# Reshaping a nanobody against an HTH psq-type domain protein

The nanobody studied here covers a largely helical surface of the HTH psq-type domain-containing protein from Desulfocurvibacter africanus. That surface mixes exposed arginines and acidic side chains with hydrophobic patches and loops whose backbone is available for hydrogen bonding.

Target sequence: MSGLKERQAQAVWGVAMPDWVQALAREVDAGRSQASLARALGYCAATISQVLANKYPGNLARMEIRVRAVIMSSRVDCPELGEITGLECLDQQRRPFSSASGRAVRLWRACQACERNLQNKEGGA

Starting nanobody: QVQLQESGGGLVQPGGSLRLSCAASGSISSDFNDGWYRQPPGKQREWVATIFAPGYTDYADSVKGRFAISRDNAKNTVYLQMNDLKPEDTAVYYCNANNNFRRSWGQGTQVTVSS

A model of the two together, with the target as the first chain:
């Protein structure tokens, strides 16, 4: 049985509402405030409201990756680390370069070039 | 497929502590985000805390510094340690396991903080 926020999102997104938008709406219906969700996702509350209303003007592909990692417990196959959670992948993307070991250098370089790196989702480089 | 059962609720005085447990009868492995929610009397259910699949935690502002969520994967059990309890913490507490739109709820356990 769908909650109010999910029904409202469905009405504005239509039958093709993405599964990650549905997941976001379900968090609100479960009792998590949009402000709390925004903080967890690295956005402001207005952004969450805009996405649920199908009015977000920003990068939906970037937001999808964050929602899948934070809300949907996504996993990814990292070329260097094997299967890891989406959260671990996002955390690795934010780490600065480290020359602590050859493995650390390889990981950083691979991550910077990776298709999954959010920097590369905003048009590259 | 995942069945959840809370325990550990009860009546406690302000400033007291309780530890809630949430035992699972299915797999709640690293693929699930586990959480606690509560429903105060006459109010909507509200989020309290989450422990994410890799072990990161996050808390509602109203409970930060007082509550701690943890997980014991060997026992398929999630805990909520509640310290410095206040009357506004009075609610039915529900545990929750969530992964890929599958969301399982427990039956709830009553916590009452009263003099």
């Amino acid at each position: 049985m769908s909650g109010l926020k999910e029904r409202q999102a469905q009405a504005v997104w239509g039958v093709a509402m993405p599964d990650w938008v549905q997941a976001l709406a379900r968090e609100v219906d479960a009792g998590r405030s949009q402000a709390s969700l925004a903080r967890a996702l690295g956005y402001c509350a207005a952004t969450i409201s805009q996405v649920l209303a199908n009015k977000y003007p920003g990068n939906l592909a970037r937001m999808e990756i964050r929602v899948r990692a934070v809300i949907m417990s996504s996993r990814v196959d990292c070329p260097e680390l094997g299967e890891i959670t989406g959260l671990e992948c996002l955390d690795q993307q934010r780490r600065p370069f480290s020359s602590a070991s050859g493995r650390a250098v390889r990981l950083w370089r691979a991550c910077q070039a990776c298709e999954r790196n959010l920097q590369n989702k905003e048009g590259g480089a | 497929q995942v069945q959840l059962q809370e325990s550990g609720g009860g009546l406690v005085q302000p400033g007291g502590s309780l530890r809630l447990s949430c035992a699972a009868s299915g797999s709640i492995s690293s693929d699930f985000n586990d959480g606690w929610y509560r429903q105060p009397p006459g109010k909507q259910r509200e989020w309290v805390a989450t422990i994410f699949a890799p072990g990161y935690t996050d808390y509602a502002d109203s409970v930060k510094g007082r509550f701690a969520i943890s997980r014991d994967n060997a026992k398929n059990t999630v805990y909520l340690q509640m310290n410095d309890l206040k009357p506004e913490d009075t609610a039915v507490y529900y545990c929750n396991a969530n992964n890929n739109f599958r969301r399982s709820w427990g039956q709830g356990t009553q916590v009452t903080v009263s003099s």

Every structure and every effect on binding comes from a computational assessment of the predicted interface, and none is measured. Numbering is sequential along each chain rather than by an antibody scheme, and residues belong to the nanobody unless assigned to the target. Each mutant is built on the parent, meaning the best design so far.

## 1. Asn33Leu + Phe52Thr + Asn100Arg

Asn33 in CDR1 hydrogen-bonds to the target's Ser73 and Val70 backbone. Phe52 in CDR2 rests against target Val70 and Leu87, and Asn100 in CDR3 grazes target Met72. When these replacements enter the parent, predicted binding is greatly weakened. The mutant has no reliable placement on the target, perhaps because it gives up both a hydrogen-bonding amide and an aromatic ring.

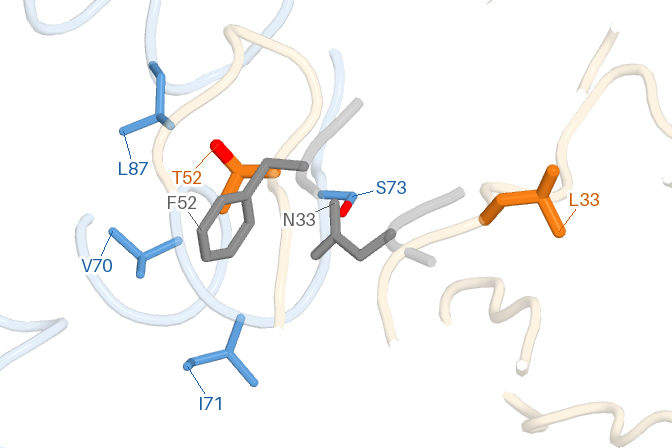
Phe52Thr and Asn33Leu near target Val70, Ser73 and Leu87, with old side chains gray, new ones orange and target residues blue. The close-ups each come from a single predicted structure, whose polar contacts are dashed; some don't hold up in repeat predictions, and the text doesn't count them.

## 2. Asp31Glu + Phe101Met + Arg103Ala

Asp31 in CDR1 forms a salt bridge with target Arg75. In CDR3, Phe101 covers target Asp19, Gln22, Ala23, Arg26 and Met72, while Arg103 pairs with target Glu27 and leans on target Ala30. With these replacements, the modelled complex is tighter, and the mutant becomes the parent.

Flexible Met101 keeps most of the ring's packing, and its backbone hydrogen-bonds to target Arg26. That may compensate for the salt bridges lost at positions 31 and 103 and between Asp58 and target Arg39, but no single replacement can be credited.

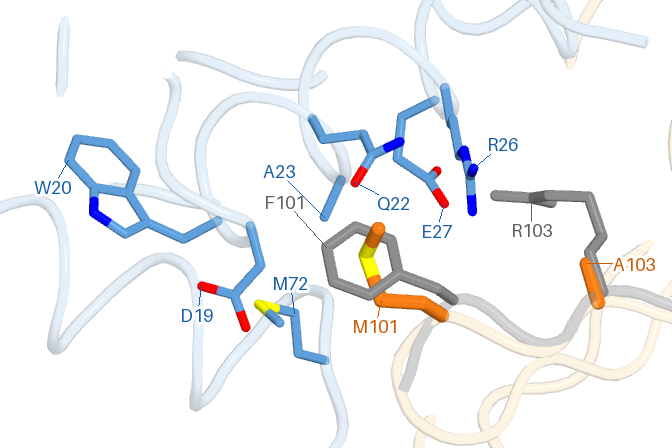
Phe101Met and Arg103Ala beside target Gln22, Ala23, Arg26, Glu27 and Met72.

## 3. Ala53Ile

Ala53 in CDR2 only brushes target Thr85. Against the target, Ala53Ile is a large predicted regression from the parent. No dependable complex emerges, so contacts cannot explain why the larger, branched side chain fares poorly here.

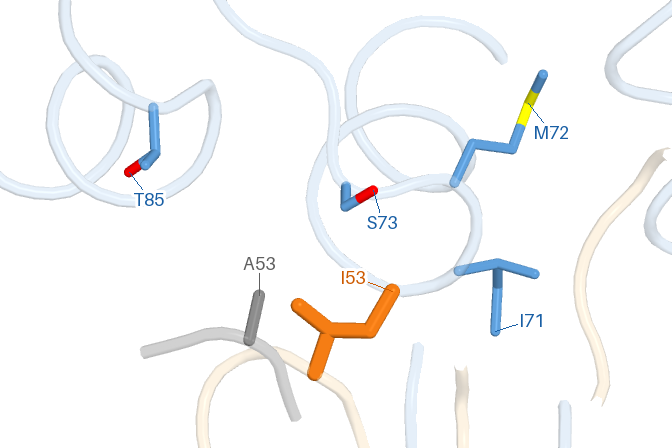
Ala53Ile near target Ile71, Met72, Ser73 and Thr85.

## 4. Asn98His + Met101Leu

Asn98 in CDR3 lightly contacts target Glu27 and Ser73, and Met101 lies across target Gln22, Ala23, Arg26 and Met72. When the pair is introduced into the parent, computed binding falls sharply. The binding geometry becomes uncertain; a bulkier histidine or a less adaptable leucine might disturb the loop's fit.

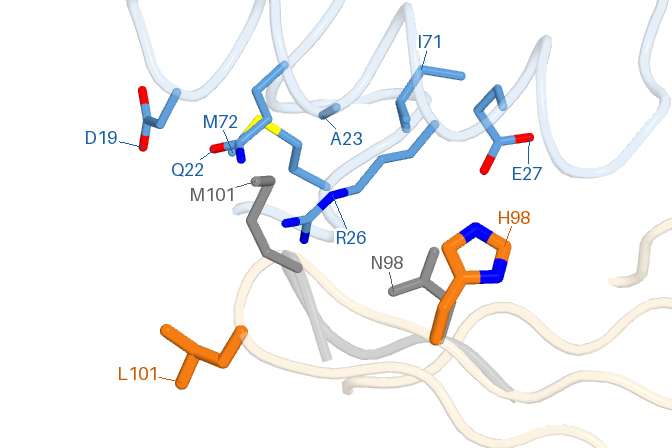
Met101Leu and Asn98His, overlaid on the parent's pose, near target Ala23, Arg26, Glu27 and Met72.

## 5. Ala53Ile + Ala103Arg

Ala53 just reaches target Thr85, and Ala103 has no lasting contact. When both are replaced, the complex is predicted to be tighter, making this the new parent.

Ile53 sits against target Ser73 and Thr85, and Arg103 again pairs with target Glu27 and lies against target Ala30. Framework Tyr37 reaches target Gly31, while target Arg39 trades the nanobody's Asp61 for Asp58 and the Tyr59 backbone. Only Arg103 separates this design from mutant 3, so the arginine helps when Ile53 is present, plausibly by anchoring CDR3. A replacement that fails alone can thus belong to a successful combination.

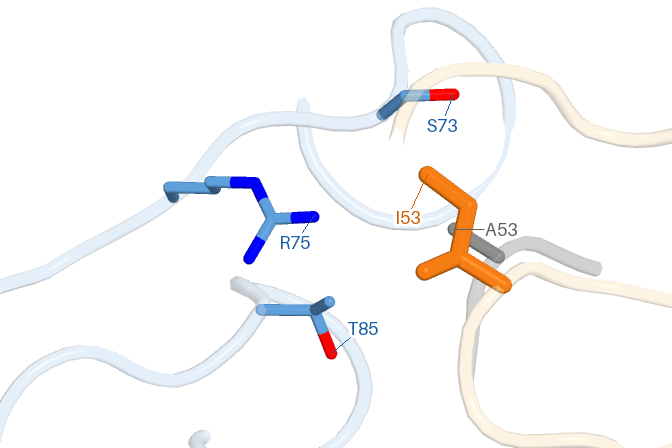
Ala53Ile beside target Ser73, Arg75 and Thr85.

## 6. Tyr56His

Tyr56 in CDR2 lies against target Leu87 and Asp91 and hydrogen-bonds to the latter. Tyr56His registers as a steep computed decline from the parent. His56 keeps the leucine contact but loses the aspartate, probably because it lacks the reach of tyrosine's hydroxyl.

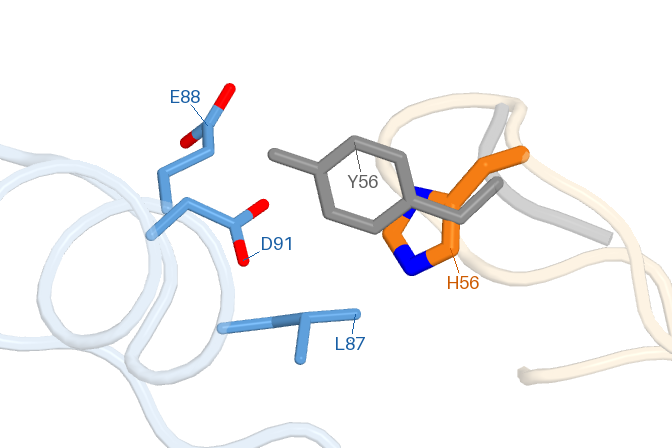
Tyr56His beside target Leu87, Glu88 and Asp91.

## 7. Ser30Trp + Thr50Asn + Asn98Tyr

The backbone of Ser30 in CDR1 hydrogen-bonds to target Arg75, Thr50 in CDR2 skims target Arg32, and Asn98 hydrogen-bonds to target Glu27. Introducing these replacements into the parent greatly weakens predicted binding.

Both hydrogen bonds disappear. Asn50 settles against target Arg32, and Tyr98 engages target Ile71, Met72 and Ser73. The nanobody shifts, and Asn33 and several framework residues change or lose partners, suggesting that the new contacts come at the expense of a better overall fit.

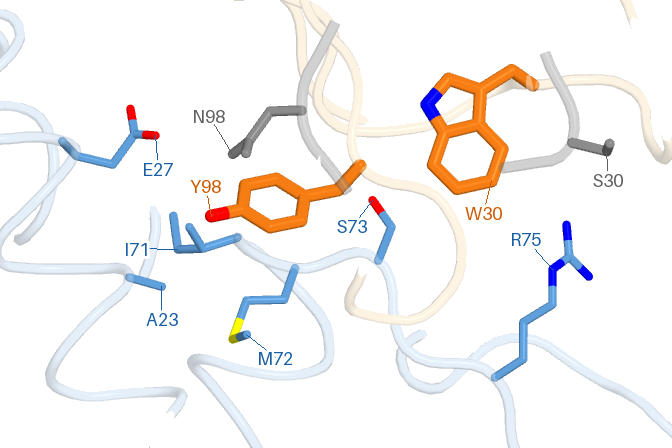
Asn98Tyr and Ser30Trp near target Glu27, Ile71, Met72, Ser73 and Arg75.

## 8. Glu31Lys + Arg103Ser

Glu31 grazes target Ser73, while Arg103 holds target Glu27 and Ala30. With these replacements, the modelled complex is much weaker, and its arrangement is unresolved. Serine cannot supply the salt bridge, and lysine may be repelled by nearby target Arg75.

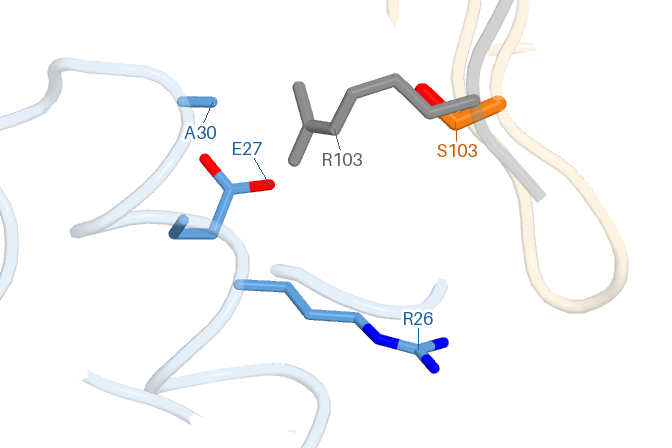
Arg103Ser, overlaid on the parent's pose, near target Arg26, Glu27 and Ala30.

## 9. Phe52Tyr + Asp58Tyr + Asn98Asp

Phe52 covers target Val70 and Leu87, Asp58 in CDR2 forms salt bridges with target Arg32 and Arg39, and Asn98 bonds to target Glu27. The combination is a major predicted setback from the parent, with no trustworthy placement. Likely liabilities include removing an acid from beside the arginines and adding one beside the glutamate.

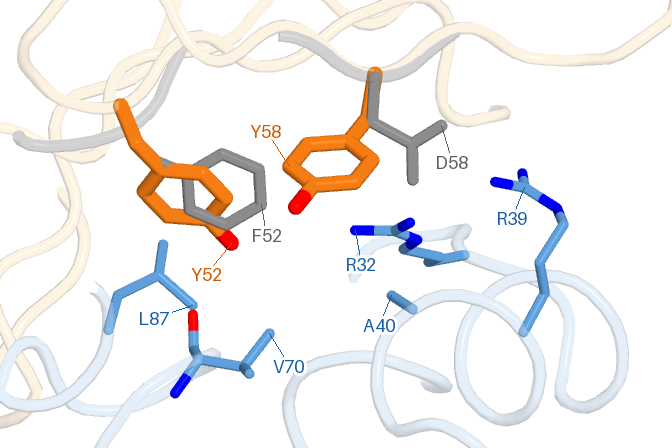
Phe52Tyr and Asp58Tyr, overlaid on the parent's pose, near target Arg32, Arg39, Val70 and Leu87.

## 10. Asn99Phe

Asn99 in CDR3 makes only glancing contact with target Ser73. When Asn99Phe enters the parent, predicted binding is weakened. The ring finds no stable partner, and Pro54 loses contact with target Thr85. Added hydrophobic bulk apparently earns nothing where the target does not bury it.

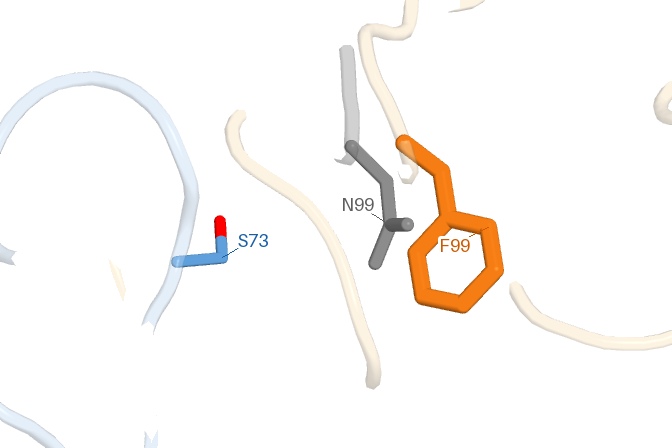
Asn99Phe near target Ser73.

## 11. Pro54Tyr

Pro54 in CDR2 nestles against target Thr85, Leu87 and Glu88. When tyrosine is introduced, the computed complex is weaker. Tyr54 contacts target Ser73, Thr85 and Leu87, and Asn100 gains a hydrogen bond, but Ser30 and Asn33 lose theirs and Phe52 leaves target Leu87. Compact, rigid proline may keep these residues better seated.

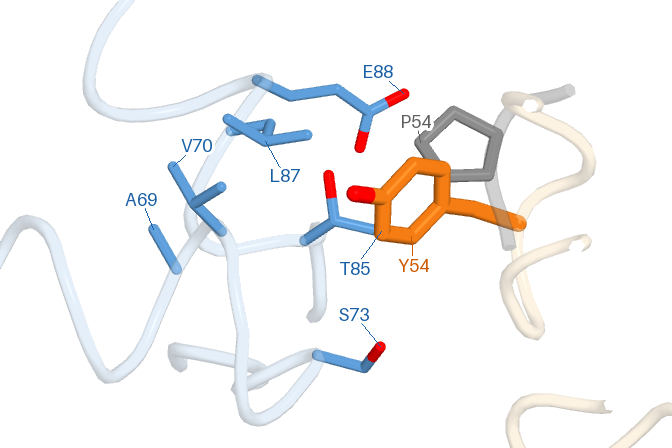
Pro54Tyr beside target Ser73, Thr85, Leu87 and Glu88.

## 12. Asp58Tyr

Asp58 pairs with target Arg32 and Arg39. On its own, Asp58Tyr is a large predicted regression from the parent. No reliable binding mode remains, consistent with the arginines needing a compact, negatively charged partner. This replacement could be enough to account for mutant 9.

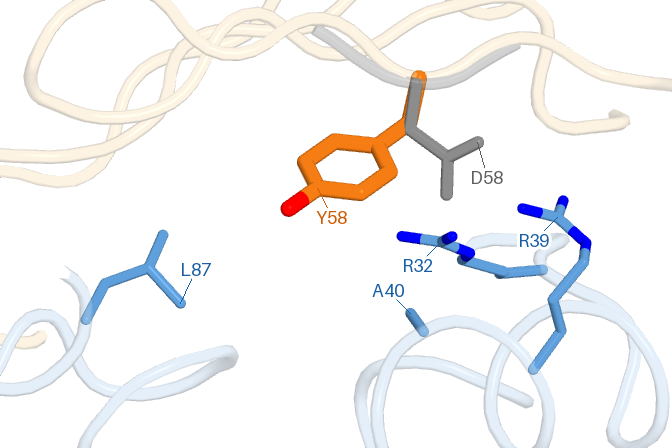
Asp58Tyr, overlaid on the parent's pose, near target Arg32, Arg39 and Ala40.

## 13. Glu31Arg + Ile53Tyr + Arg103Val

Glu31 brushes target Ser73, Ile53 rests on target Ser73 and Thr85, and Arg103 pairs with target Glu27. When the parent takes these replacements, modelled binding drops steeply and the nanobody's position becomes uncertain. As in mutant 8, a positive charge at 31 accompanies the loss of Arg103, and neither effect can be separated from the added bulk at 53.

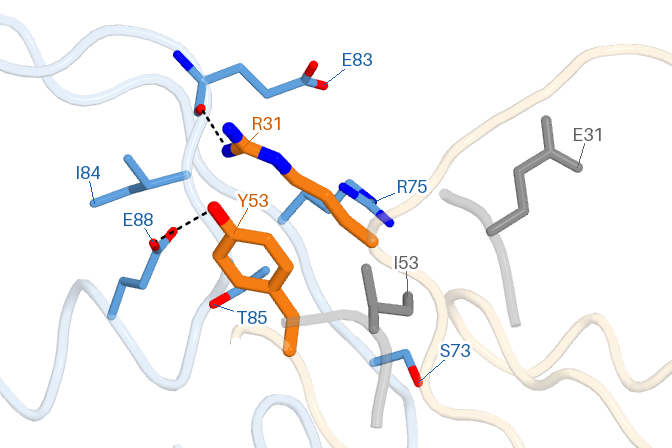
Ile53Tyr and Glu31Arg near target Ser73, Arg75 and Thr85.

## 14. Asn33Glu + Asp58Glu

Asn33 hydrogen-bonds to the backbone of target Val70, and Asp58 bridges target Arg32 and Arg39. With both changed to glutamate, the complex is expected to be much weaker, and no convincing geometry emerges. Glu33 cannot donate a side-chain hydrogen bond to a backbone carbonyl, and Glu58 may be too long despite keeping the charge.

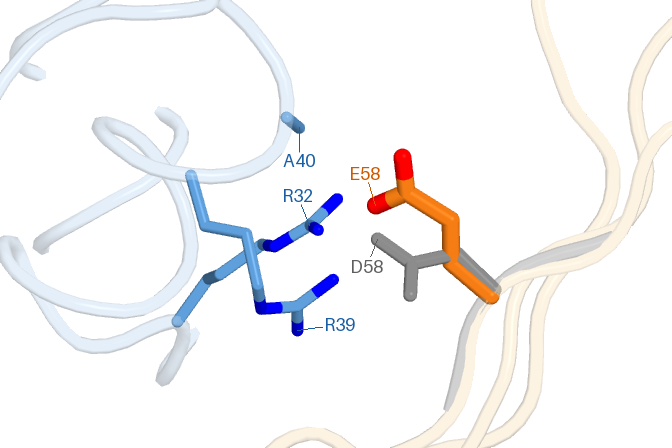
Asp58Glu, overlaid on the parent's pose, near target Arg32, Arg39 and Ala40.

## 15. Asn100Gly

Asn100 has only marginal contact with target Met72. Asn100Gly is a predicted improvement on the parent and is carried forward. Gly100 forms a main-chain hydrogen bond with the backbone of target Ile71. Glycine has no side chain and tolerates unusual backbone angles, which probably lets CDR3 approach more closely.

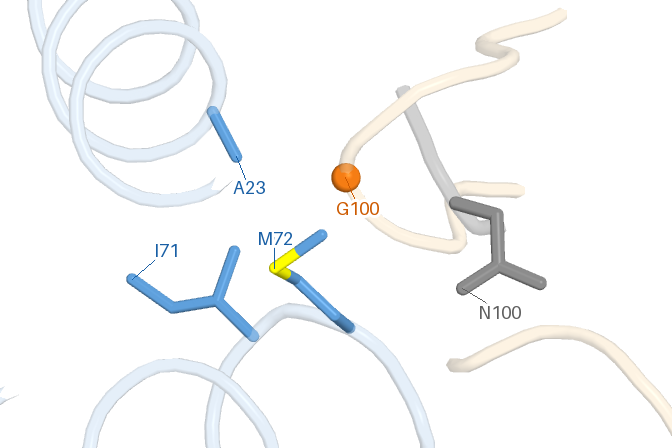
Asn100Gly near target Ala23, Ile71 and Met72, with the previous binder overlaid on the mutant's pose.

## 16. Ile53Tyr + Gly100Leu + Met101Asn

Ile53 contacts target Ser73 and Thr85, Gly100 bonds to target Ile71, and Met101 now rests on target Met72. When these replacements enter the parent, predicted binding is greatly weakened.

Asn101 makes hydrogen bonds with target Asp19, Gln22 and Arg26, but Leu100 loses glycine's backbone bond and Tyr53 retains only target Thr85. Surface hydrogen bonds compete with water and may not repay those losses.

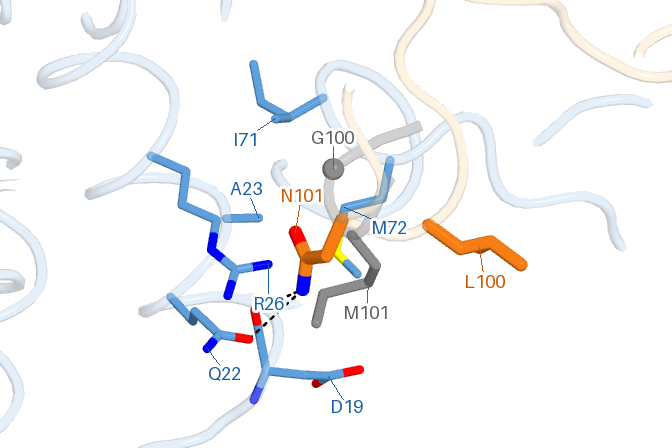
Met101Asn and Gly100Leu near target Asp19, Gln22, Arg26, Ile71 and Met72.

## 17. Asn33Leu + Phe52Leu

Asn33 bonds to the target's Val70 backbone, and Phe52 spans target Val70 and Leu87. With leucine at both positions, the computed complex is far weaker.

Leu33 has no lasting contact, Leu52 scarcely reaches the hydrophobic patch, and Ile53 loses its packing. New contacts elsewhere, including a salt bridge from Glu31 to target Arg75, seem insufficient. As in mutant 1, positions 33 and 52 change together, so either could be responsible.

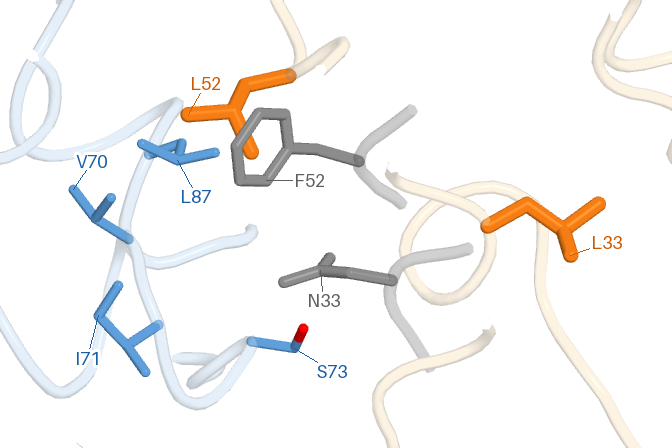
Phe52Leu and Asn33Leu near target Val70, Ile71, Ser73 and Leu87.

## 18. Tyr56Lys + Gly100Trp

Tyr56 engages target Leu87 and Asp91, and Gly100 bonds to target Ile71. This pair marks a severe predicted regression from the parent.

Lys56 forms a salt bridge with target Asp91 but also approaches the positive charge of target Arg94. Trp100 spreads over target Asp19, Ala23 and Met72, while the hydrogen bonds to the backbone of target Val70 and Ile71 vanish. Repulsion, loop displacement or both may outweigh the gains.

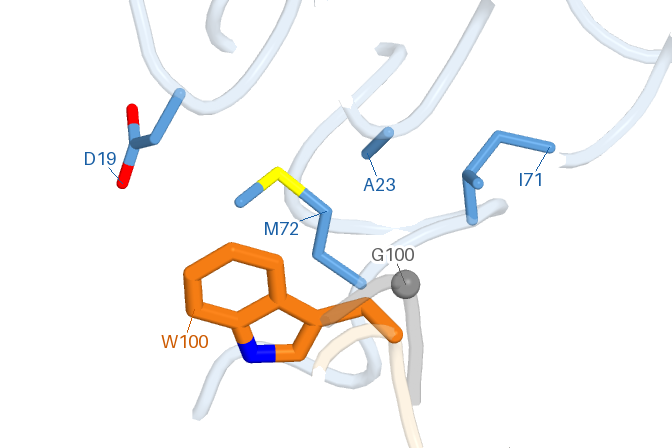
Gly100Trp beside target Asp19, Ala23, Ile71 and Met72.

## 19. Ile53Ala + Asn99Arg

Ile53 lies against target Ser73 and Thr85, and Asn99 skims target Ile71, Met72 and Ser73. When both are replaced in the parent, modelled binding is weakened. Ala53 hardly reaches target Thr85, Arg99 finds no consistent partner, and Ser30 and Gly100 lose their backbone hydrogen bonds. This fits a useful packing role for Ile53, although Arg99 may share the blame.

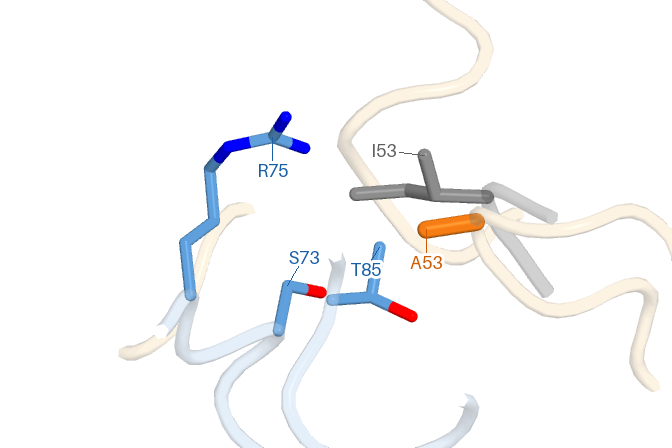
Ile53Ala near target Ser73, Arg75 and Thr85.

## What this target wants from a binder

The best design is mutant 15, which carries Asp31Glu + Ala53Ile + Asn100Gly + Phe101Met relative to the start. Its interface is modelled with confidence, and its predicted binding is far better than that of the starting nanobody.

Final nanobody: QVQLQESGGGLVQPGGSLRLSCAASGSISSEFNDGWYRQPPGKQREWVATIFIPGYTDYADSVKGRFAISRDNAKNTVYLQMNDLKPEDTAVYYCNANNGMRRSWGQGTQVTVSS

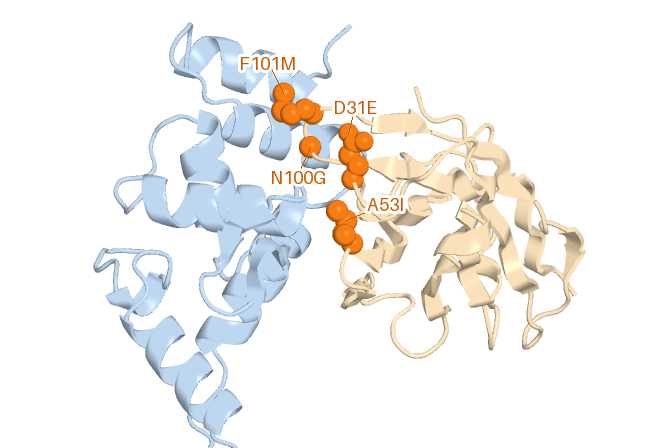
The whole final complex, with the target pale blue, the nanobody pale orange and side chains that differ from the start as orange spheres.

The predictions favor matched charges: aspartate at 58 for target Arg32 and Arg39 and, at least alongside Ile53, arginine at 103 for target Glu27. In CDR2 they favor proline at 54 and tyrosine at 56, which reaches both Leu87 and Asp91 of the target. Hydrophobic Phe52 and Ile53 extend that packing over target Val70 and Thr85, although their individual contributions are less certain.

They also favor close approach to the target's backbone, with glycine at 100 bonding to target Ile71. The best design keeps the amides of Asn33 and Asn98 for hydrogen bonds to target Val70 and Glu27, and Met101 against target Met72. Framework residues Tyr37, Arg45, Trp47 and Trp105, never varied, surround target Ala30 and Gly31.

The predictions discourage trading the acid at 58 for a ring, placing bulky groups at 54 or 99, and stripping the amide at 33 together with the ring at 52. Above all, they disfavor new contacts that cost existing backbone hydrogen bonds.